User: What surface does this nanobody cover on its target, an RNA polymerase sigma-70 region 4 domain-containing protein from the Patescibacteria group?

Target: MSSKANKTVGYLLSLIKSSDKLNAREKDILTGRIKGETLKKIGKRYEVTAERIRQKEEEAILKLKKNIYQLILFSKLDNKINK

Starting nanobody: QVQLVESGGGLVQAGDSLRLSCAASGRTFLIGAIAWFRQAPGKEREFVAAIKWLGSSTYYADSVRGRFTISKDNAKNTVNLRMNSLKSEDTAIYYCAAQSILQLVVSPDPEEYAYWGQGTQVTVSS

Structure prediction before any mutation:
């Protein structure tokens, strides 16, 4: 993973950790997905289906939509500068 | 609420080319990458190729590198797979799948993909 991707992962994890829009389960789901956990593995942890985790992930991302867009736009600008 | 629809499958002869398309609709901001997987009878789903939705990085399975080309048109919300020099071992149902925007690393594991299309059949006869 490039150093730009590592920085983006760090900022995204920090955004999730500090959010007042997400509950603890939502934070755990998003953090796990960023780290590569499958929907099935998370579902086993919470005794729900993979589809239920997919729905929860989608709902949590929607709560952070504006902040996620801003972070990704900022990351793209940084990449262009460092051509 | 992301829908993916594949098209372009069919029956072709060995050595032919075929172009598959994947149309994305709904809340497409959720998409981080789109990949093609394929599944031959009696086998597990196999990663074929992927492209980042934001950016232009592409990834290929060794078995298709040099023969298949993945591309996208963000204005049309489509991803295309151009398959050249087709072989009988390319016969499979081809699936379009998407990783969420939070998954920054493209994965060959189908269980890391949140959204899936219905599949399109590609059959390569000798």
């Amino acid at each position: 993973m490039s150093s730009k991707a590592n920085k983006t992962v760090g900022y995204l994890l920090s955004l999730i950790k500090s959010s007042d829009k997400l509950n603890a389960r939502e934070k755990d789901i998003l953090t796990g997905r960023i780290k590569g956990e499958t929907l099935k593995k998370i579902g086993k942890r919470y005794e729900v289906t993979a589809e239920r985790i997919r729905q929860k992930e989608e709902e949590a991302i929607l709560k952070l939509k504006k902040n996620i867009y801003q972070l990704i736009l900022f990351s793209k600008l940084d990449n262009k500068i460092n051509k | 609420q992301v829908q993916l629809v594949e098209s372009g499958g069919g029956l072709v002869q060995a050595g032919d080319s075929l172009r598959l398309s994947c149309a994305a609709s709904g809340r497409t901001f959720l998409i981080g990458a789109i990949a093609w997987f394929r599944q031959a009878p009696g086998k597990e789903r196999e990663f074929v190729a992927a492209i980042k939705w934001l950016g232009s990085s592409t990834y290929y399975a060794d078995s298709v590198r040099g023969r298949f080309t993945i591309s996208k048109d963000n204005a049309k919300n489509t991803v295309n797979l151009r398959m050249n020099s087709l072989k009988s071992e390319d016969t499979a149902i081809y699936y379009c799948a998407a990783q969420s925007i939070l998954q920054l690393v493209v994965s060959p594991d189908p269980e890391e993909y949140a959204y899936w299309g219905q599949g399109t059949q590609v059959t390569v006869s000798s």

Expert: It covers a mostly helical face, where hydrophobic L30, I34, I61 and I68 lie beside charged R33, R54, E57 and E58. Numbering is sequential along each chain, rather than by an antibody scheme. Structures and binding changes alike are computed predictions, not measurements. Each trial makes substitutions in the binder and is compared with the reference, the best design so far.

User: What do F29W, L30T and I101M do to binding?

Expert: They severely impair predicted binding. In CDR1, F29 rests against target L62, K65 and Y69, and binder L30 against E58 and I61; CDR3's I101 meets target I61, I68 and I72. The variant cannot be placed reliably, so the cause is unclear.

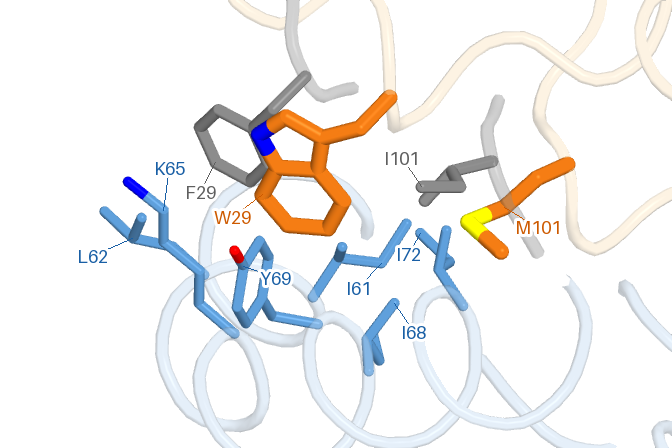
F29W and I101M near target I61, Y69 and I72, with old side chains gray, new ones orange and target residues blue. Only one of the repeated predictions is pictured each time, with dashes for its possible hydrogen bonds; the text goes by what most predictions agree on, which may be fewer bonds.

User: Do F29L, L102V and D109S cost us anything?

Expert: Yes, predicted binding falls. L29 loses target L62, while the shorter V102 in CDR3 gives up target L30 and I68 but picks up L12. Binder R27's salt bridge to E58 also disappears. Position 109 has little contact either way, so poorer hydrophobic filling may be responsible.

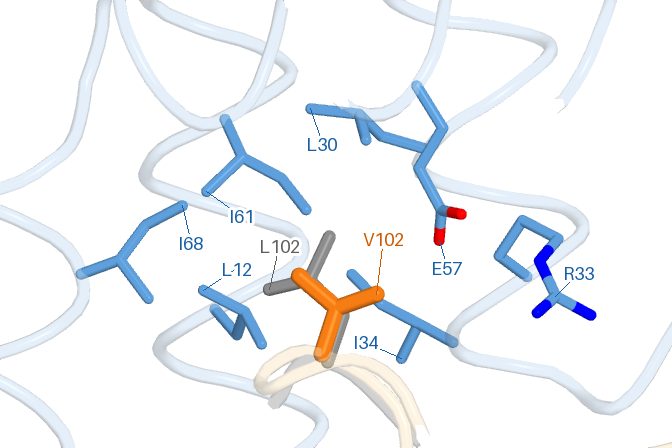
L102V among target L12, L30, I34 and I68.

User: Should E111D and E112Q be avoided?

Expert: No, they boost predicted binding, and this becomes the reference. In CDR3, D111 trades a salt bridge with target K40 for contact with T38. E112 only grazed the target, whereas Q112 hydrogen-bonds to R33 through its own backbone and to the backbone of G36. A neutral amide plausibly suits this edge, since it can donate hydrogen bonds.

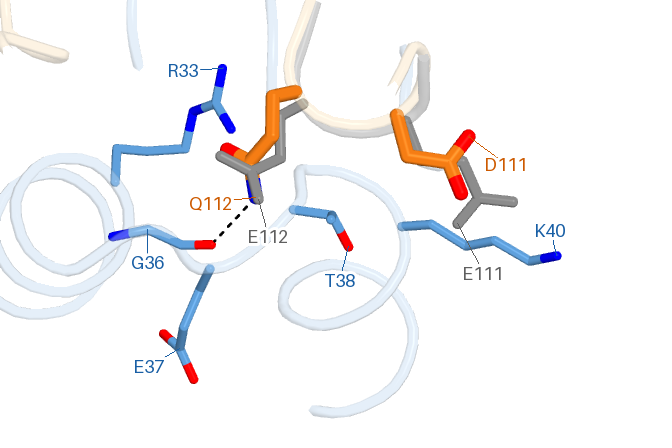
E112Q and E111D near target R33, G36, T38 and K40.

User: Do F29I, D111W and Y115D make a better or worse binder?

Expert: A far worse one, by prediction. I29 keeps target Y69 but loses I61 and K65, and W111 merely retains T38. In CDR3, D115 loses the tyrosine's hydrogen bond to target E58 and most of its contact with R54. Both aromatic rings may be missed.

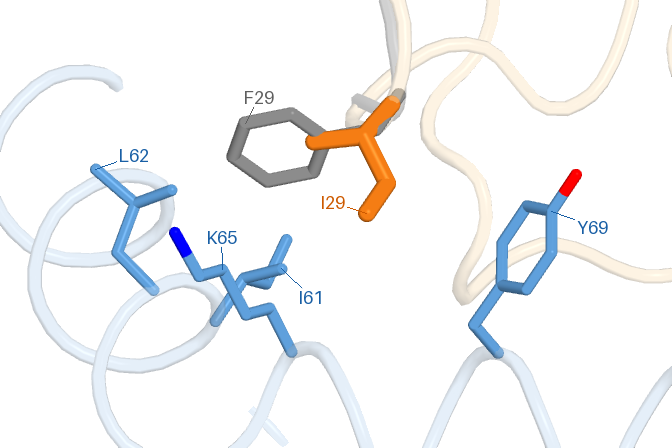
F29I beside target I61, K65 and Y69.

User: How should L30F and A114E affect complex formation?

Expert: It is predicted to be essentially unaffected, so the reference stays. F30 adds target L62, and CDR3's E114 forms a salt bridge with R33 but approaches the like-charged E57. Binder Q1 and R27 lose their bonds to E58, so gains and losses may cancel.

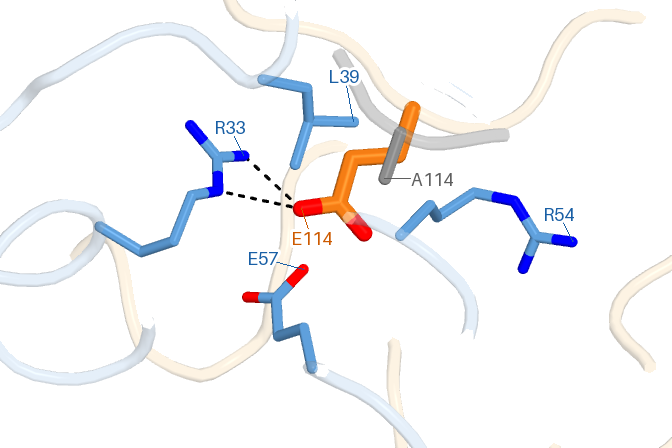
A114E among target R33, L39, R54 and E57.

User: Is the L54I, L104P, Y115F variant likely to gain or lose affinity?

Expert: It is predicted to lose a great deal. In CDR2, I54 swaps a backbone hydrogen bond to target K76 for contact with Y69 and I72. CDR3's P104 keeps target T8 and V9 but loses L12, and proline may strain the loop. F115 still meets R54 but lacks the hydroxyl that bonded to E58.

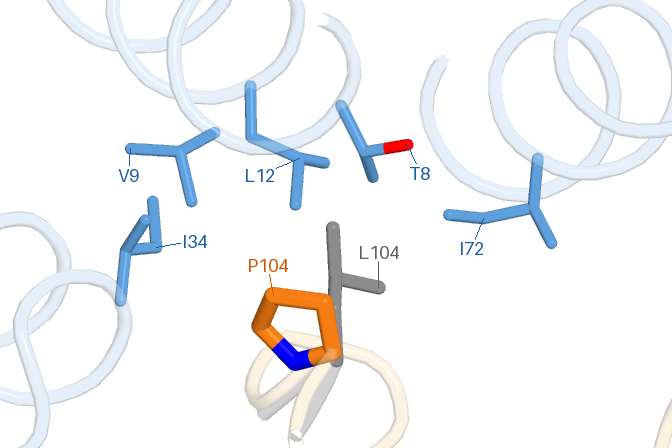
L104P near target T8, V9 and L12.

User: Explain what D111K and Q112E do.

Expert: They sharply weaken modelled binding. K111 only brushes target T38, and E112 loses the hydrogen bonds to R33 and G36. This supports the value of glutamine at 112, although the charge reversal at 111 could also contribute.

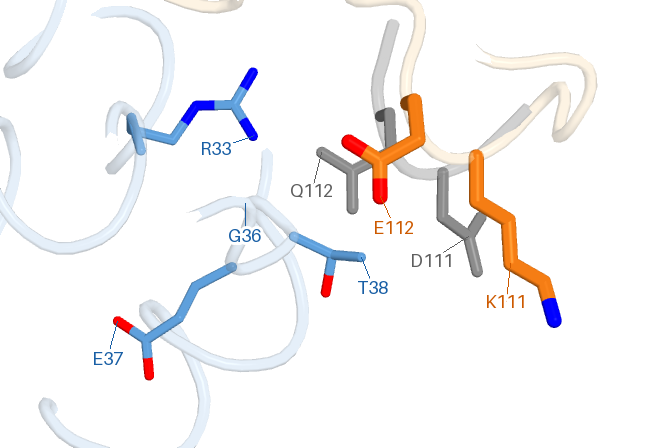
Q112E and D111K near target R33, G36 and T38.

User: Is there a cost to R27M and F29T?

Expert: Yes, some predicted binding is lost. In CDR1, uncharged M27 cannot keep the salt bridge to target E58. T29 hydrogen-bonds to K65 and still meets Y69 but loses I61. The new polar contact apparently does not compensate.

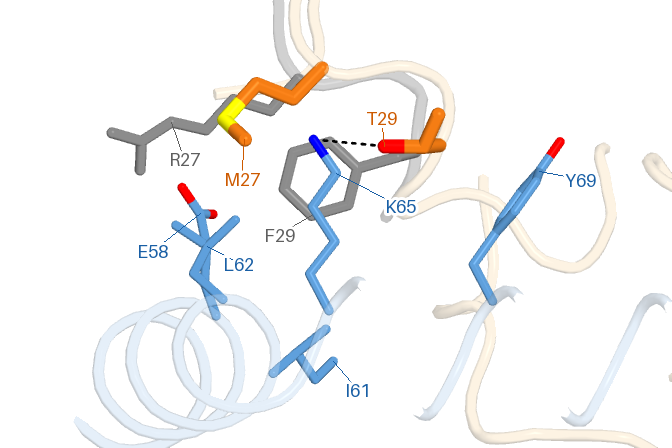
F29T and R27M near target E58, I61, K65 and Y69.

User: Should we steer clear of F29W with L102Y?

Expert: Yes, predicted binding drops steeply, and no dependable binding arrangement emerges. Both substitutions enlarge side chains already nestled against the target, F29 by Y69 and L102 by I34 and I61. Crowding is possible but unconfirmed.

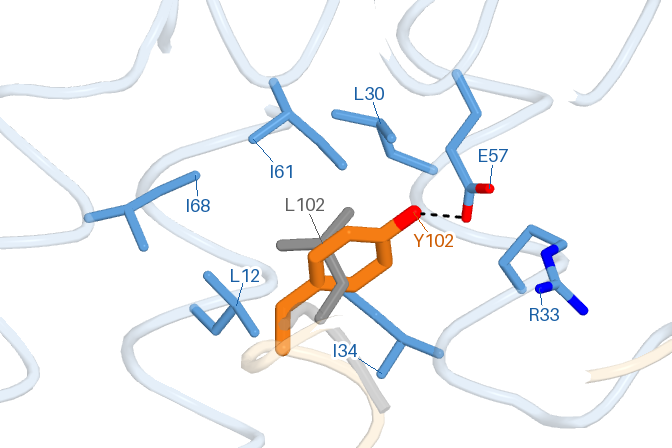
L102Y among target L30, I34, I61 and I68.

User: Is the binder better or worse with I101M, L102M and Y115H?

Expert: Much worse, as modelled. M101 keeps target I61 but loses I68 and I72, and M102 exchanges I68 for L12. H115 loses the E58 hydrogen bond and scarcely reaches R54. Flexible methionines may fit less snugly, though the missing tyrosine could matter as much.

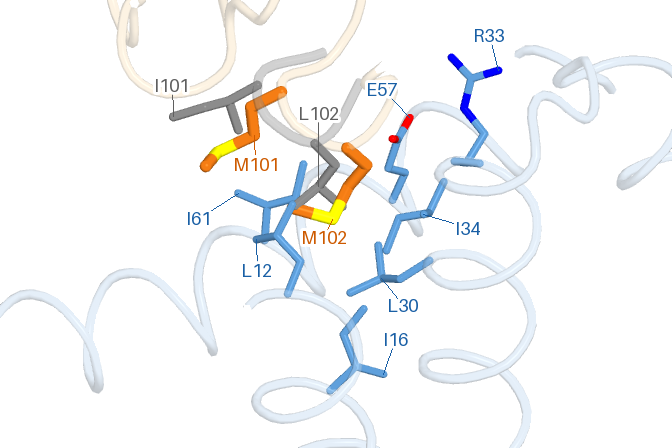
L102M and I101M near target L12, I34 and I61.

User: Predict the effect of L54S, L102I and A114N on complex formation.

Expert: It is predicted to be favoured, making this the reference. S54 gives up target K76, while I102 exchanges I68 for L12 and E57. Where alanine only touched R54, N114 also hydrogen-bonds to R33 and E57, and binder Q103 and Q112 gain bonds to R33. A neutral amide seems well suited between opposite charges, but no substitution can be credited alone.

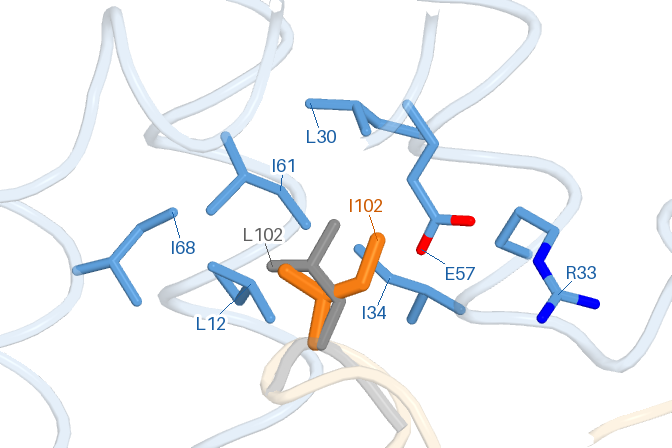
L102I among target L12, L30, I34, E57 and I61.

User: Would S54N, S100N and Q103T gain or lose affinity?

Expert: A large loss is expected. N54 touches target K76, and CDR3's N100 keeps the E57 hydrogen bond while adding I61. However, T103 loses the glutamine's hydrogen bonds to R33, probably because it is too short. Binder F29 also slips off I61, I68 and Y69.

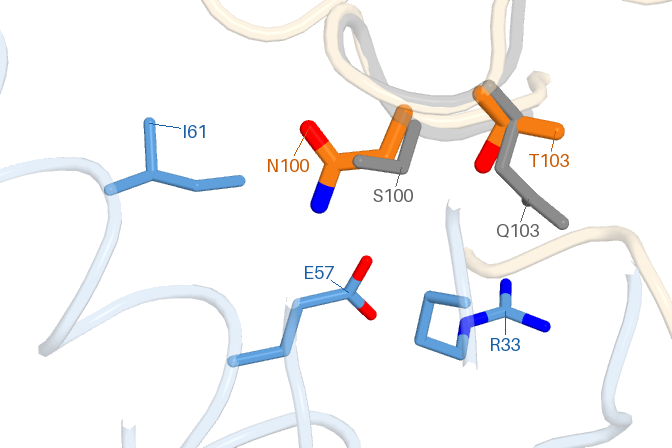
S100N and Q103T near target R33, E57 and I61.

User: What happens to binding with S100P, I102Y and D109Y?

Expert: It is predicted to suffer badly. P100 has no hydroxyl to bond with target E57, and Y109 finds no lasting contact. Y102 hydrogen-bonds to R33 and E57, but binder Q103 and Q112 each lose a bond to R33, suggesting that the ring disrupts the polar network.

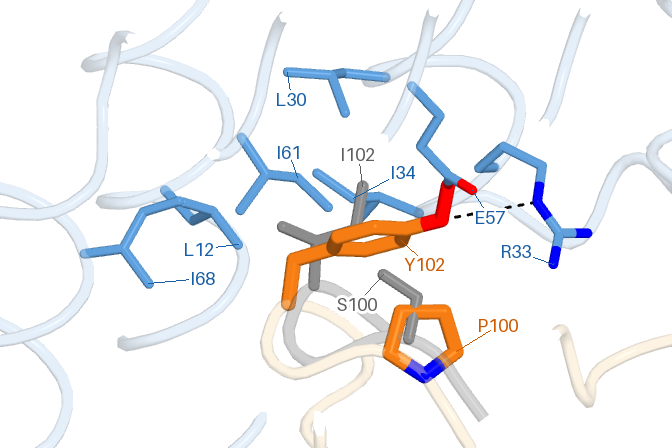
I102Y and S100P near target R33, I34, E57 and I61.

User: Do K52R and V105Q cost anything?

Expert: No, predicted binding holds, and the reference is unchanged. CDR2's position 52 stays clear of the target with either residue, and CDR3's Q105 touches target M1 as valine did. Both sites seem peripheral.

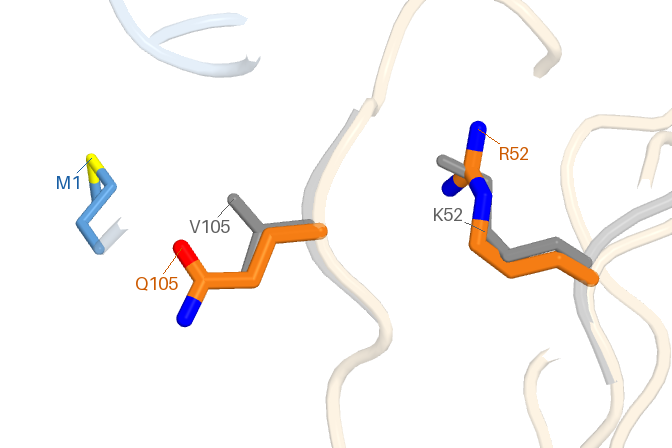
V105Q and K52R, shown with target M1.

User: Should S54G, I101V and V105Q be avoided?

Expert: Not necessarily; they are predicted to be neutral and are not carried forward. Position 54 remains out of contact, and Q105 loses target M1. V101 keeps I61, so a smaller branched side chain apparently suffices.

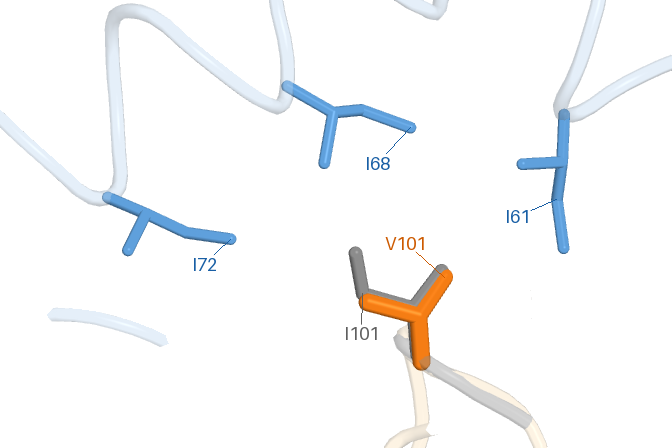
I101V near target I61, I68 and I72.

User: Do S100K, I101F and Q103W make the binder better or worse?

Expert: Far worse, by prediction, with no trustworthy placement on the target. The original side chains meet target E57, I61 and R33, respectively. Every replacement is bulkier, so CDR3 may no longer fit.

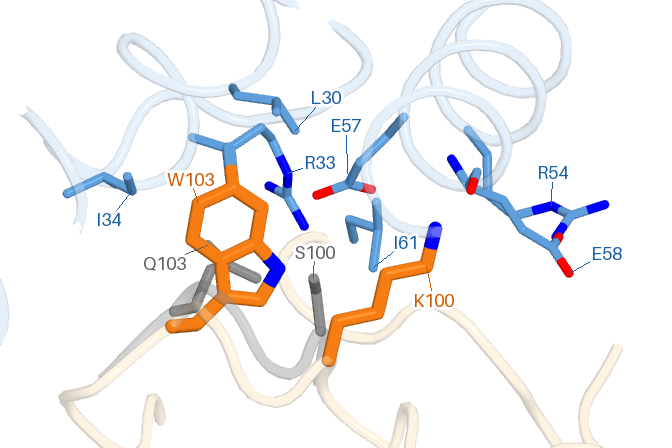
Q103W and S100K near target R33, E57 and E58.

User: How should L30S, I102D and Q112D affect complex formation?

Expert: It is predicted to be strongly disfavoured, and the variant's position is uncertain. S30 removes a hydrophobic partner for target I61, D102 puts a charge where isoleucine met target L30 and I34, and D112 removes the amide beside G36. Any of these could contribute.

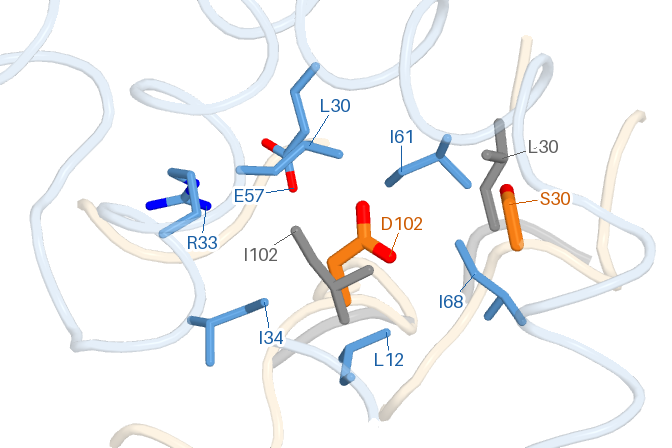
I102D and L30S, laid onto the earlier design's pose, with target L30, I34 and I61.

User: Which design is best overall, and what does this target want?

Expert: The best carries L54S, L102I, E111D, E112Q and A114N. It is predicted to bind far better than the start, with a confidently modelled interface.

Final nanobody: QVQLVESGGGLVQAGDSLRLSCAASGRTFLIGAIAWFRQAPGKEREFVAAIKWSGSSTYYADSVRGRFTISKDNAKNTVNLRMNSLKSEDTAIYYCAAQSIIQLVVSPDPDQYNYWGQGTQVTVSS

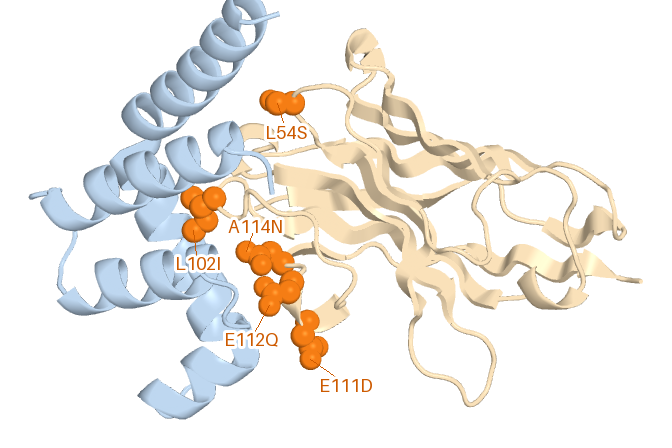
The final complex, target pale blue and binder pale orange, with side chains that differ from the start as orange spheres.

The predictions favour a hydrophobic centre: binder F29, L30 and a branched residue at 101 against target I61, with I102 reaching target L12, L30 and I34, and L104 covering T8 and V9. Beside it, they favour neutral hydrogen-bonding side chains, with binder S100, Q103, Q112 and N114 engaging target R33, G36 and E57. Binder R27 and Y115 hold target E58, while positions 52, 54 and 105 appear more tolerant.

The predictions argue against replacing F29 or Y115, crowding 100 to 103 with bulky residues, shortening Q103, and placing acids at 102 or 112. These substitutions always came in combinations, so each warning is an inference.